Substitutions in a minibinder directed at a bacterial ATP-binding protein

The target was an ATP-binding membrane protein from Bacilli, possibly represented here by a single domain. Its site combined a glycine-rich loop of the kind that holds nucleotide phosphates with aromatic surfaces and charged side chains of both signs.

The target sequence was: MILWINGAFGSGKTTCAKILEKKLPNAFLYDPEQVGFFIRDQLPKSLQQPDFQHHPEWREFNYRMLSKIATSFDGVIIVPMTLVDATYVDEIIGRLQRDGIDVRHLILEANRQTLVKRLNKRFEWFNSWGKAQIDRCQSAFESDIRAEKIITDHRSKQDVAQAVADRVGLTLSSK

The starting binder, a helical protein of 64 residues, was: MSVTLEEFQEIEKSEEMMKFMYFYDGYNMRLMDKLMELMDEEDEEGAEKVMIKMLKMFMEFLKE

Predicted complex (target, then binder):
């Protein structure tokens, strides 16, 4: 099973993924971010993009890696990554599903005010930029991306991880 | 290189840093998201690594 944890900027995706990795008996945390920085570093500035996800090489690499791991690893592959472009979701998640791989795609959802409060707790100067990222993500999840949502408002980090596990039929250890 | 949160916050106020944040908005969204989660976990070493990565990218951006 591949468990793709999607969510807006500030939604707590990585924290949820780390809790699940610790509490599942056989899990692997897959981080698609590193190859994005590698691609940036191997391109002249004129060919760089604002987001590593815009590179077809990033989408193909992660598809191939996830297909390889899912074919040979009998545990849960946890993928915390924001995807807000329906084409990119199809090229990775949709393609894996069409190959017959069990991919569960969940969105960690919080109201805008909760996400803005998390941002302002740490970074007041980036407030306008950070709000723009929140709005871009939430707009896409409202209109473009079709996936099951997990409400995170008024839940602890542990309760969010438990809700994710329950939704996909996984049993977490108490430790 | 080492950097504290207070030092990073002072750098983030510059006009050039805001231009950088928007120019690489996808990269920076993911780095800032990770930074906030690491700070909430009180992972000072992890947070410093993310801040250093952002500052290295910012320095490369300024060479233009």
């Amino acid at each position: 099973m591949i468990l793709w944890i999607n969510g807006a900027f500030g939604s707590g995706k990585t924290t949820c993924a780390k809790i699940l990795e610790k509490k599942l008996p056989n899990a692997f945390l897959y981080d698609p971010e590193q190859v994005g920085f590698f691609i940036r570093d191997q391109l002249p500035k004129s060919l760089q993009q604002p987001d590593f996800q815009h590179h077809p090489e990033w989408r193909e690499f992660n598809y191939r890696m996830l297909s390889k791991i899912a074919t040979s690893f009998d545990g849960v592959i946890i993928v915390p990554m924001t995807l807000v472009d329906a084409t990119y979701v199809d090229e990775i998640i949709g393609r894996l599903q069409r190959d017959g791989i069990d991919v569960r795609h969940l969105i960690l959802e919080a109201n805008r005010q909760t996400l803005v409060k998390r941002l302002n707790k740490r970074f007041e100067w980036f407030n306008s930029w950070g709000k723009a990222q929140i709005d871009r993500c939430q707009s896409a999840f409202e209109s473009d991306i079709r996936a099951e949502k997990i409400i995170t408002d008024h839940r602890s980090k542990q309760d969010v991880a438990q809700a994710v596990a329950d939704r996909v039929g996984l049993t977490l250890s108490s430790k | 290189m080492s950097v504290t949160l207070e030092e990073f916050q002072e750098i983030e106020k510059s006009e050039e840093m805001m231009k950088f944040m928007y120019f690489y908005d996808g990269y920076n969204m993911r780095l800032m998201d990770k930074l906030m989660e690491l700070m909430d976990e009180e992972d000072e070493e992890g947070a410093e690594k993310v801040m250093i990565k952002m500052l290295k990218m910012f320095m490369e951006f300024l060479k233009e």

No experiments stood behind the structures or binding outcomes described here; all were predictions. Each variant was built on the best design so far, termed the template, and compared with it. All substitutions were in the binder.

The first variant carried Y27N and L35M, and its predicted affinity roughly matched the template's. Binder Tyr27 had lain against target Phe37, Arg40 and the Pro50–Phe52 stretch. Asparagine covered less surface but hydrogen-bonded to the backbone of Pro50 and Phe52, perhaps in compensation. Methionine at 35 met target Phe123 as leucine had. Neither substitution was kept.

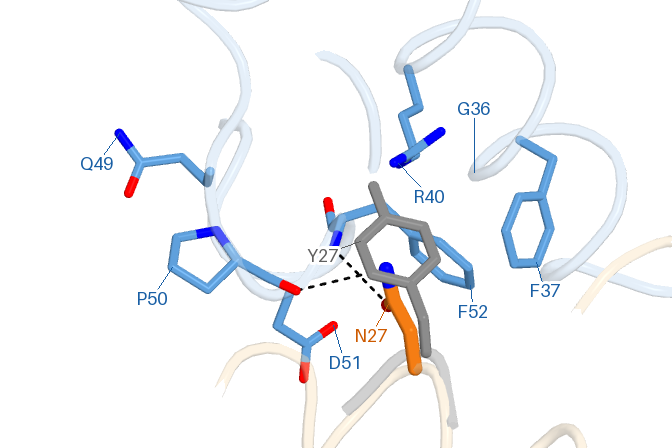
Y27N is shown near target Phe37, Arg40, Pro50 and Phe52, with the old side chain gray, the new one orange and target residues blue. Only one of the repeated predictions is pictured each time, with dashes for its possible hydrogen bonds; the text follows the consensus of the predictions, so the two can differ.

As a result of F23K, predicted affinity rose. Both phenylalanine and lysine only grazed target Pro50, and binder Tyr24 lost a hydrogen bond to target Gln48, so the contacts did not explain the gain. This variant became the template.

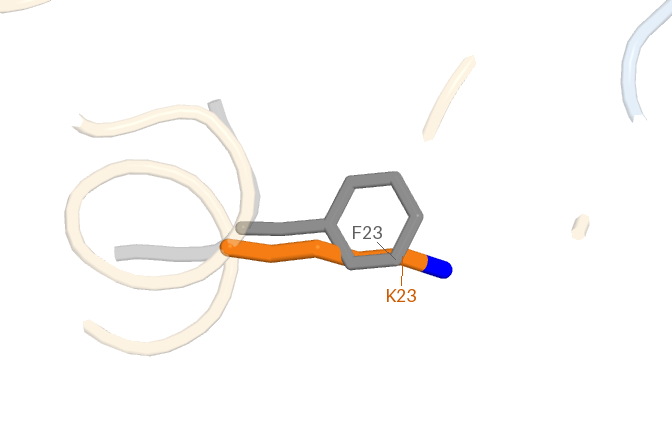
F23K is shown with no target residue close enough to be drawn.

K53R could be regarded as neutral for predicted binding. Arginine preserved the lysine's contact with target Phe37 and added a salt bridge to target Asp41, but its approach to the positively charged target Arg40 may have offset that attraction. The template was unchanged.

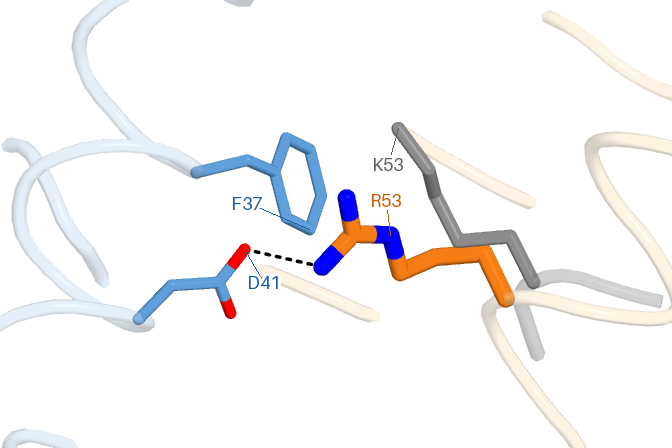
K53R is shown with target Phe37 and Asp41.

For the M39Y variant, the computed strength of binding persisted. Tyrosine rested against target Arg122 and Phe123 just as methionine had, suggesting that a ring offered little extra here, and it was not adopted.

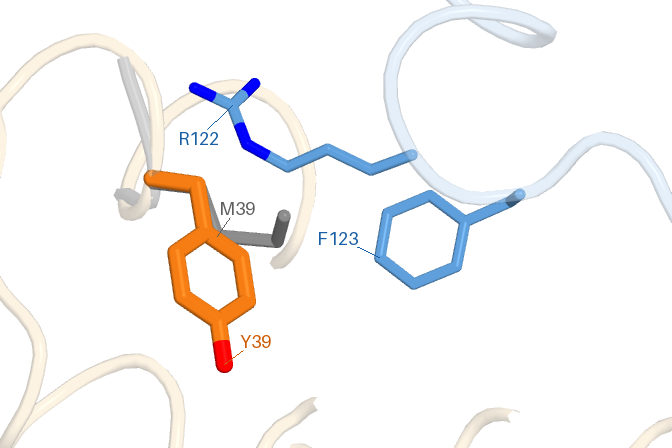
M39Y is shown with target Arg122 and Phe123.

The next variant carried D25P and Y27F, and its predicted affinity decreased. Phenylalanine retained the tyrosine's packing, but binder residues 26 and 27 lost their backbone hydrogen bonds to target Pro50. Those bonds had also disappeared without penalty in the Y27N variant, so their loss was an incomplete explanation. Proline, though scarcely in contact with the target, may have constrained the start of the third helix unfavorably. The pair was discarded.

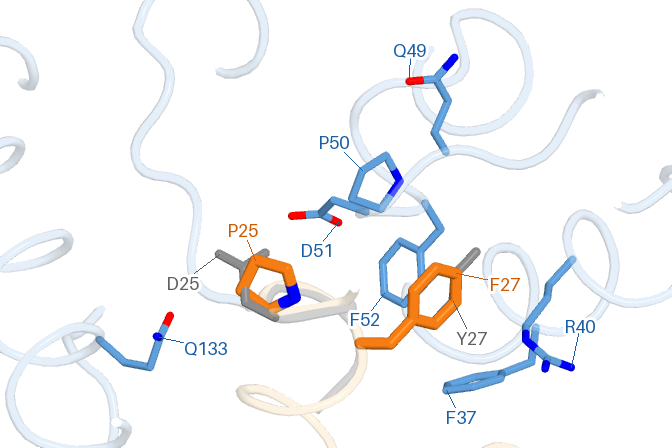
Y27F and D25P are shown with target Phe37, Pro50, Phe52 and Gln133.

With M18E and Y27Q, modelled affinity was neither appreciably gained nor lost. Glutamate gave up the methionine's contact with target Phe126. Glutamine no longer reached target Phe37 or Arg40 but, like asparagine, hydrogen-bonded to the backbone of target Phe52. A ring at 27 therefore seemed dispensable, although the template kept its tyrosine and methionine.

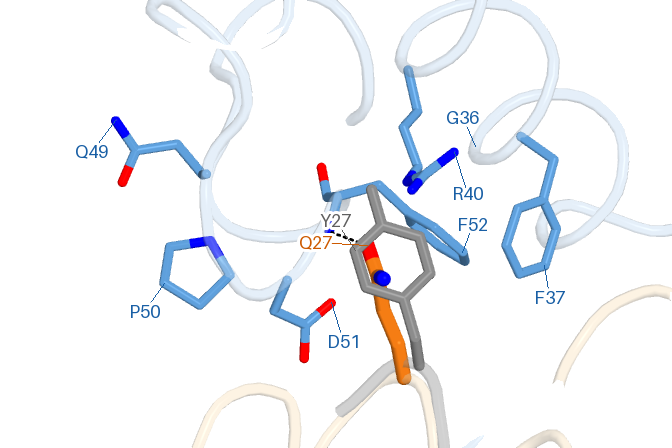
Y27Q is shown with target Phe37, Arg40, Asp51 and Phe52.

K13Q amounted to a neutral substitution for predicted binding and was not retained. Both side chains leaned on target Trp125, a contact that apparently needed no positive charge.

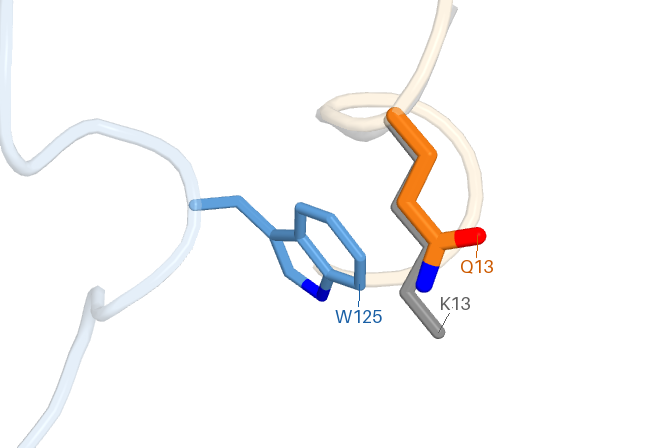
K13Q is shown with target Trp125.

For the variant combining R30E and E64L, the predicted strength of binding shrank. Binder Arg30 had formed a salt bridge with target Asp51 and hydrogen bonds to target Gln53 and the Thr82 backbone. Glutamate lost these and placed a negative charge near target Glu33, while leucine at the binder's terminus lost a contact with target Lys45. The charge reversal was the likelier cause, though it was not tested alone. Both were rejected.

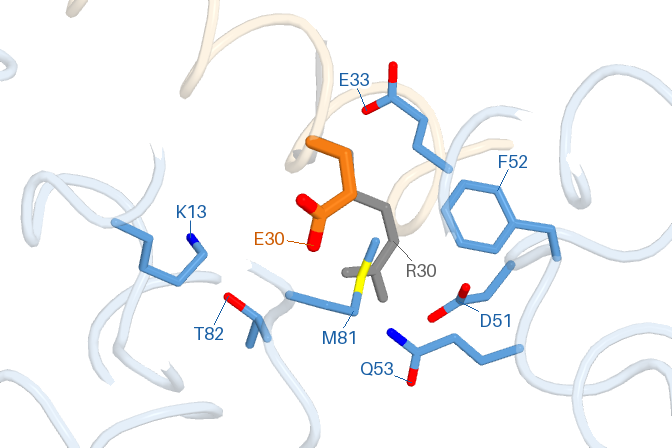
R30E is shown with target Glu33, Asp51, Gln53 and Thr82.

Another variant carried G26H and R30K, and its computed affinity fell far below the template's. Lysine kept the salt bridge to target Asp51 but not the hydrogen bonds that arginine had made with Gln53 and Thr82. Histidine reached target Asp51 and Arg136, yet the binder's backbone bonds to target Pro50 were lost. Added bulk at the closely approaching glycine, the loss of arginine's branched donor group, or both could have been responsible. Neither was kept.

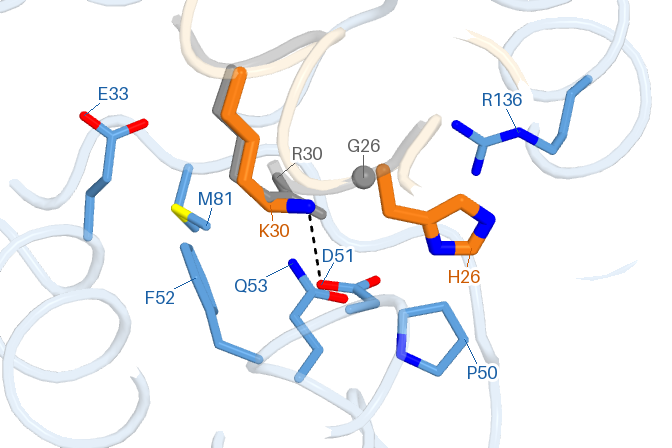
R30K and G26H are shown with target Pro50, Asp51, Gln53 and Arg136.

As a result of E37D and M39L, predicted affinity was gained. The shorter aspartate still hydrogen-bonded to the backbone of target Thr14 and Thr15, in a region suited to phosphate-like negative charge, and added a salt bridge to target Arg118. Leucine maintained the methionine's contacts with target Arg122 and Phe123. Nearby, binder Lys34 paired with target Asp31, and binder Glu41 engaged target Thr15. The individual contributions could not be separated, and both substitutions entered the template.

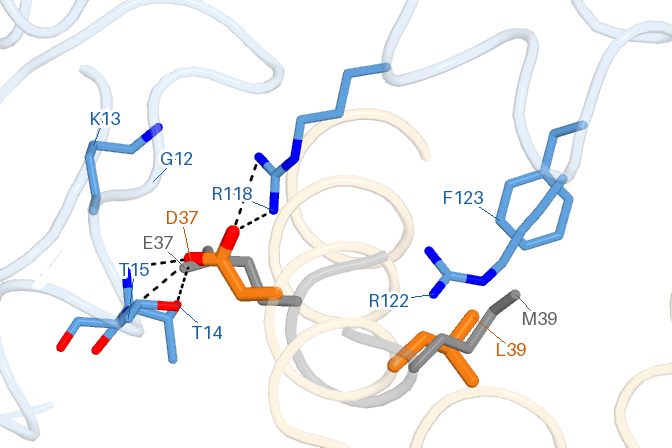
E37D and M39L are shown with target Thr14, Thr15, Arg118, Arg122 and Phe123.

E12S with M17F represented an upgrade to predicted binding. Binder Glu12 had lain against target Phe123, Trp125 and Phe126, whereas serine hydrogen-bonded to Trp125 through both side chain and backbone while still touching Phe126. Phenylalanine at 17 replaced methionine against that same Phe126. A closer polar fit and ring-to-ring packing may each have helped, and both were carried forward.

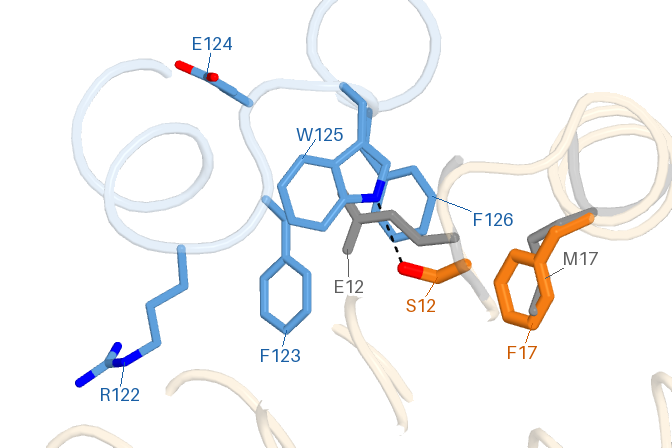
E12S and M17F are shown with target Phe123, Trp125 and Phe126.

For the Y27D and M36Y variant, the modelled strength of binding diminished. Aspartate bonded to the target Phe52 backbone as the tolerated amides had, but it also brought negative charge close to target Asp51. Tyrosine at 36 extended the methionine's contacts to target Arg122 and Phe123, while binder Leu5 lost touch with Phe123. Repulsion and crowding were both plausible causes, and the template stood.

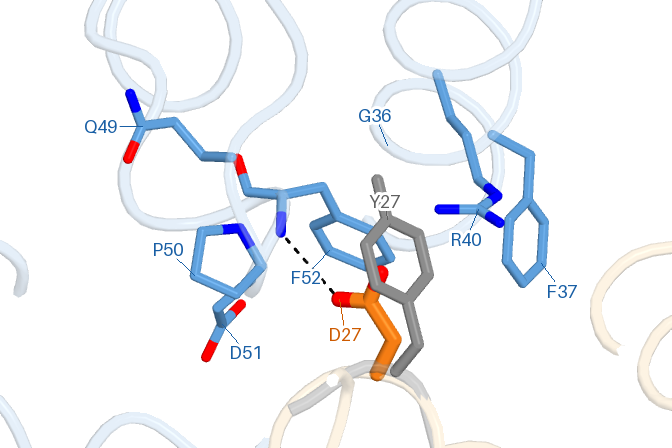
Y27D is shown with target Phe37, Arg40, Asp51 and Phe52.

A further variant carried M32W and D37W, and its predicted affinity decreased sharply. Binder Met32 had nestled among target Phe9, Phe123, Phe126 and Trp129; tryptophan reached target Leu119 but lost Phe9. At 37, tryptophan forfeited the salt bridge to target Arg118 and the bonds to the Thr14 and Thr15 backbone. Either ring may have fitted poorly, and neither was retained.

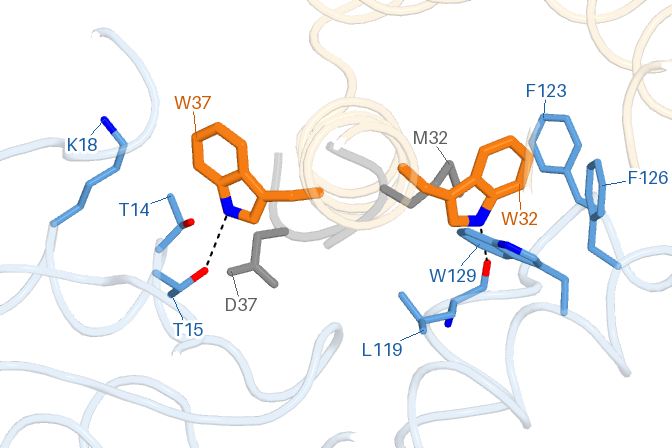
M32W and D37W are shown with target Thr14, Thr15, Leu119, Phe123 and Trp129.

Following Q9M and Y22N, expected affinity was essentially unchanged. Methionine stayed against target Trp125 but lost the glutamine's hydrogen bond to the target Arg122 backbone. Asparagine hardly reached target Trp129, which tyrosine had both touched and hydrogen-bonded. These interactions appeared to contribute little on balance, and the template remained as it was.

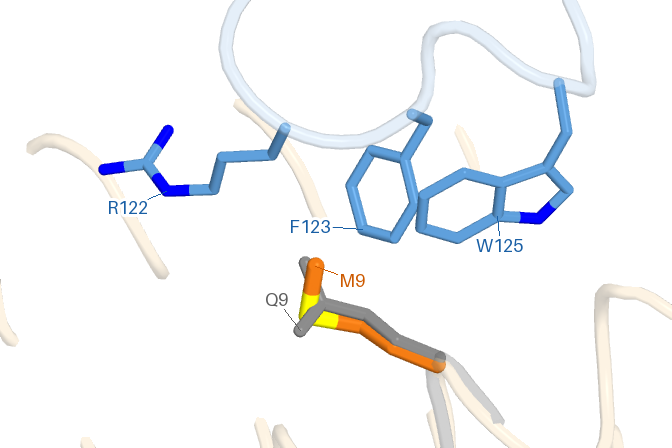
Q9M is shown with target Arg122, Phe123 and Trp125.

M32D was a downgrade to predicted binding. Aspartate gained a salt bridge to target Arg122 but lost target Phe126 and Trp129, and binder Leu5, Leu35 and Leu39 all parted from target Phe123. The ion pair probably could not repay the cost of placing a charge within this aromatic cluster. Methionine was kept.

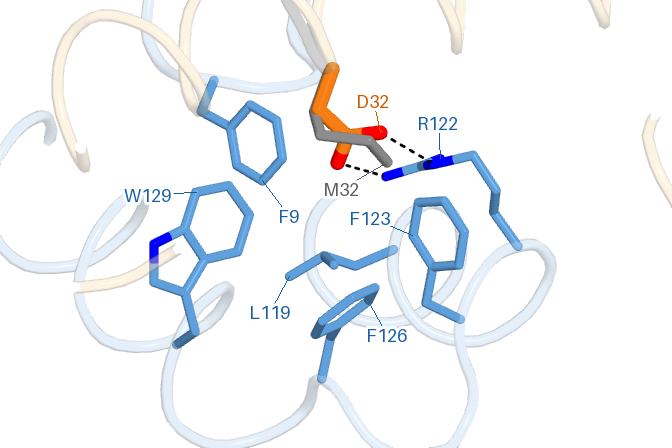
M32D is shown with target Phe9, Arg122, Phe123, Phe126 and Trp129.

For the D40E variant, the computed strength of binding held about steady. Binder Asp40 had formed salt bridges with target Arg118, Lys121 and Arg122, whereas glutamate only skirted this patch. The contacts did not explain why the loss cost so little. The substitution was not adopted.

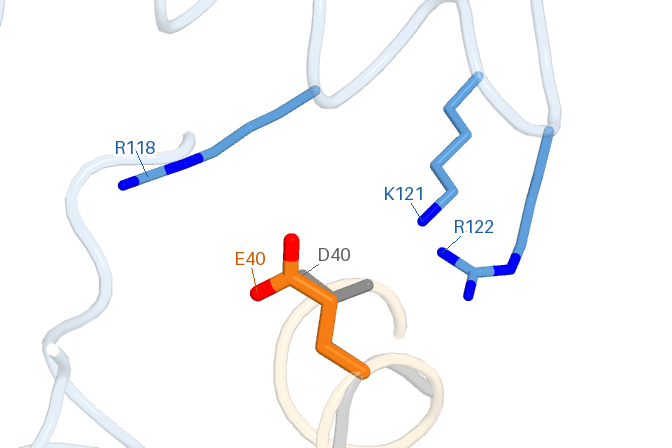
D40E is shown with target Arg118, Lys121 and Arg122.

The best design thus combined F23K, E37D, M39L, E12S and M17F. It was predicted to bind far better than the starting binder, with a confidently modelled interface.

Its sequence was: MSVTLEEFQEISKSEEFMKFMYKYDGYNMRLMDKLMDLLDEEDEEGAEKVMIKMLKMFMEFLKE

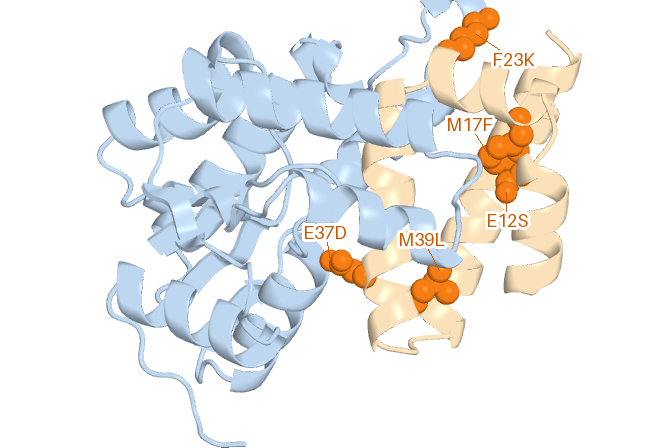
The final complex is shown with the target pale blue, the binder pale orange and side chains that differ from the start as orange spheres.

Overall, the predictions favored an interface carried by the binder's third helix. Its preferred residues were glycine at 26 beside target Pro50, arginine at 30 facing target Asp51 and Gln53, a flexible nonpolar methionine at 32 within the aromatic cluster, and a short acid at 37 by target Thr14, Thr15 and Arg118, accompanied by leucine at 39. On the first two helices, a small hydrogen-bonding residue at 12 together with an aromatic at 17 suited target Trp125 and Phe126, and lysine was preferred to phenylalanine at 23. Position 27 accepted tyrosine or a neutral amide.

The predictions disfavored aspartate at 32 on its own. On the less direct evidence of paired substitutions, they also argued against acids at 27 or 30, proline at 25, histidine at 26 with lysine at 30, and bulky aromatics at 32, 36 and 37.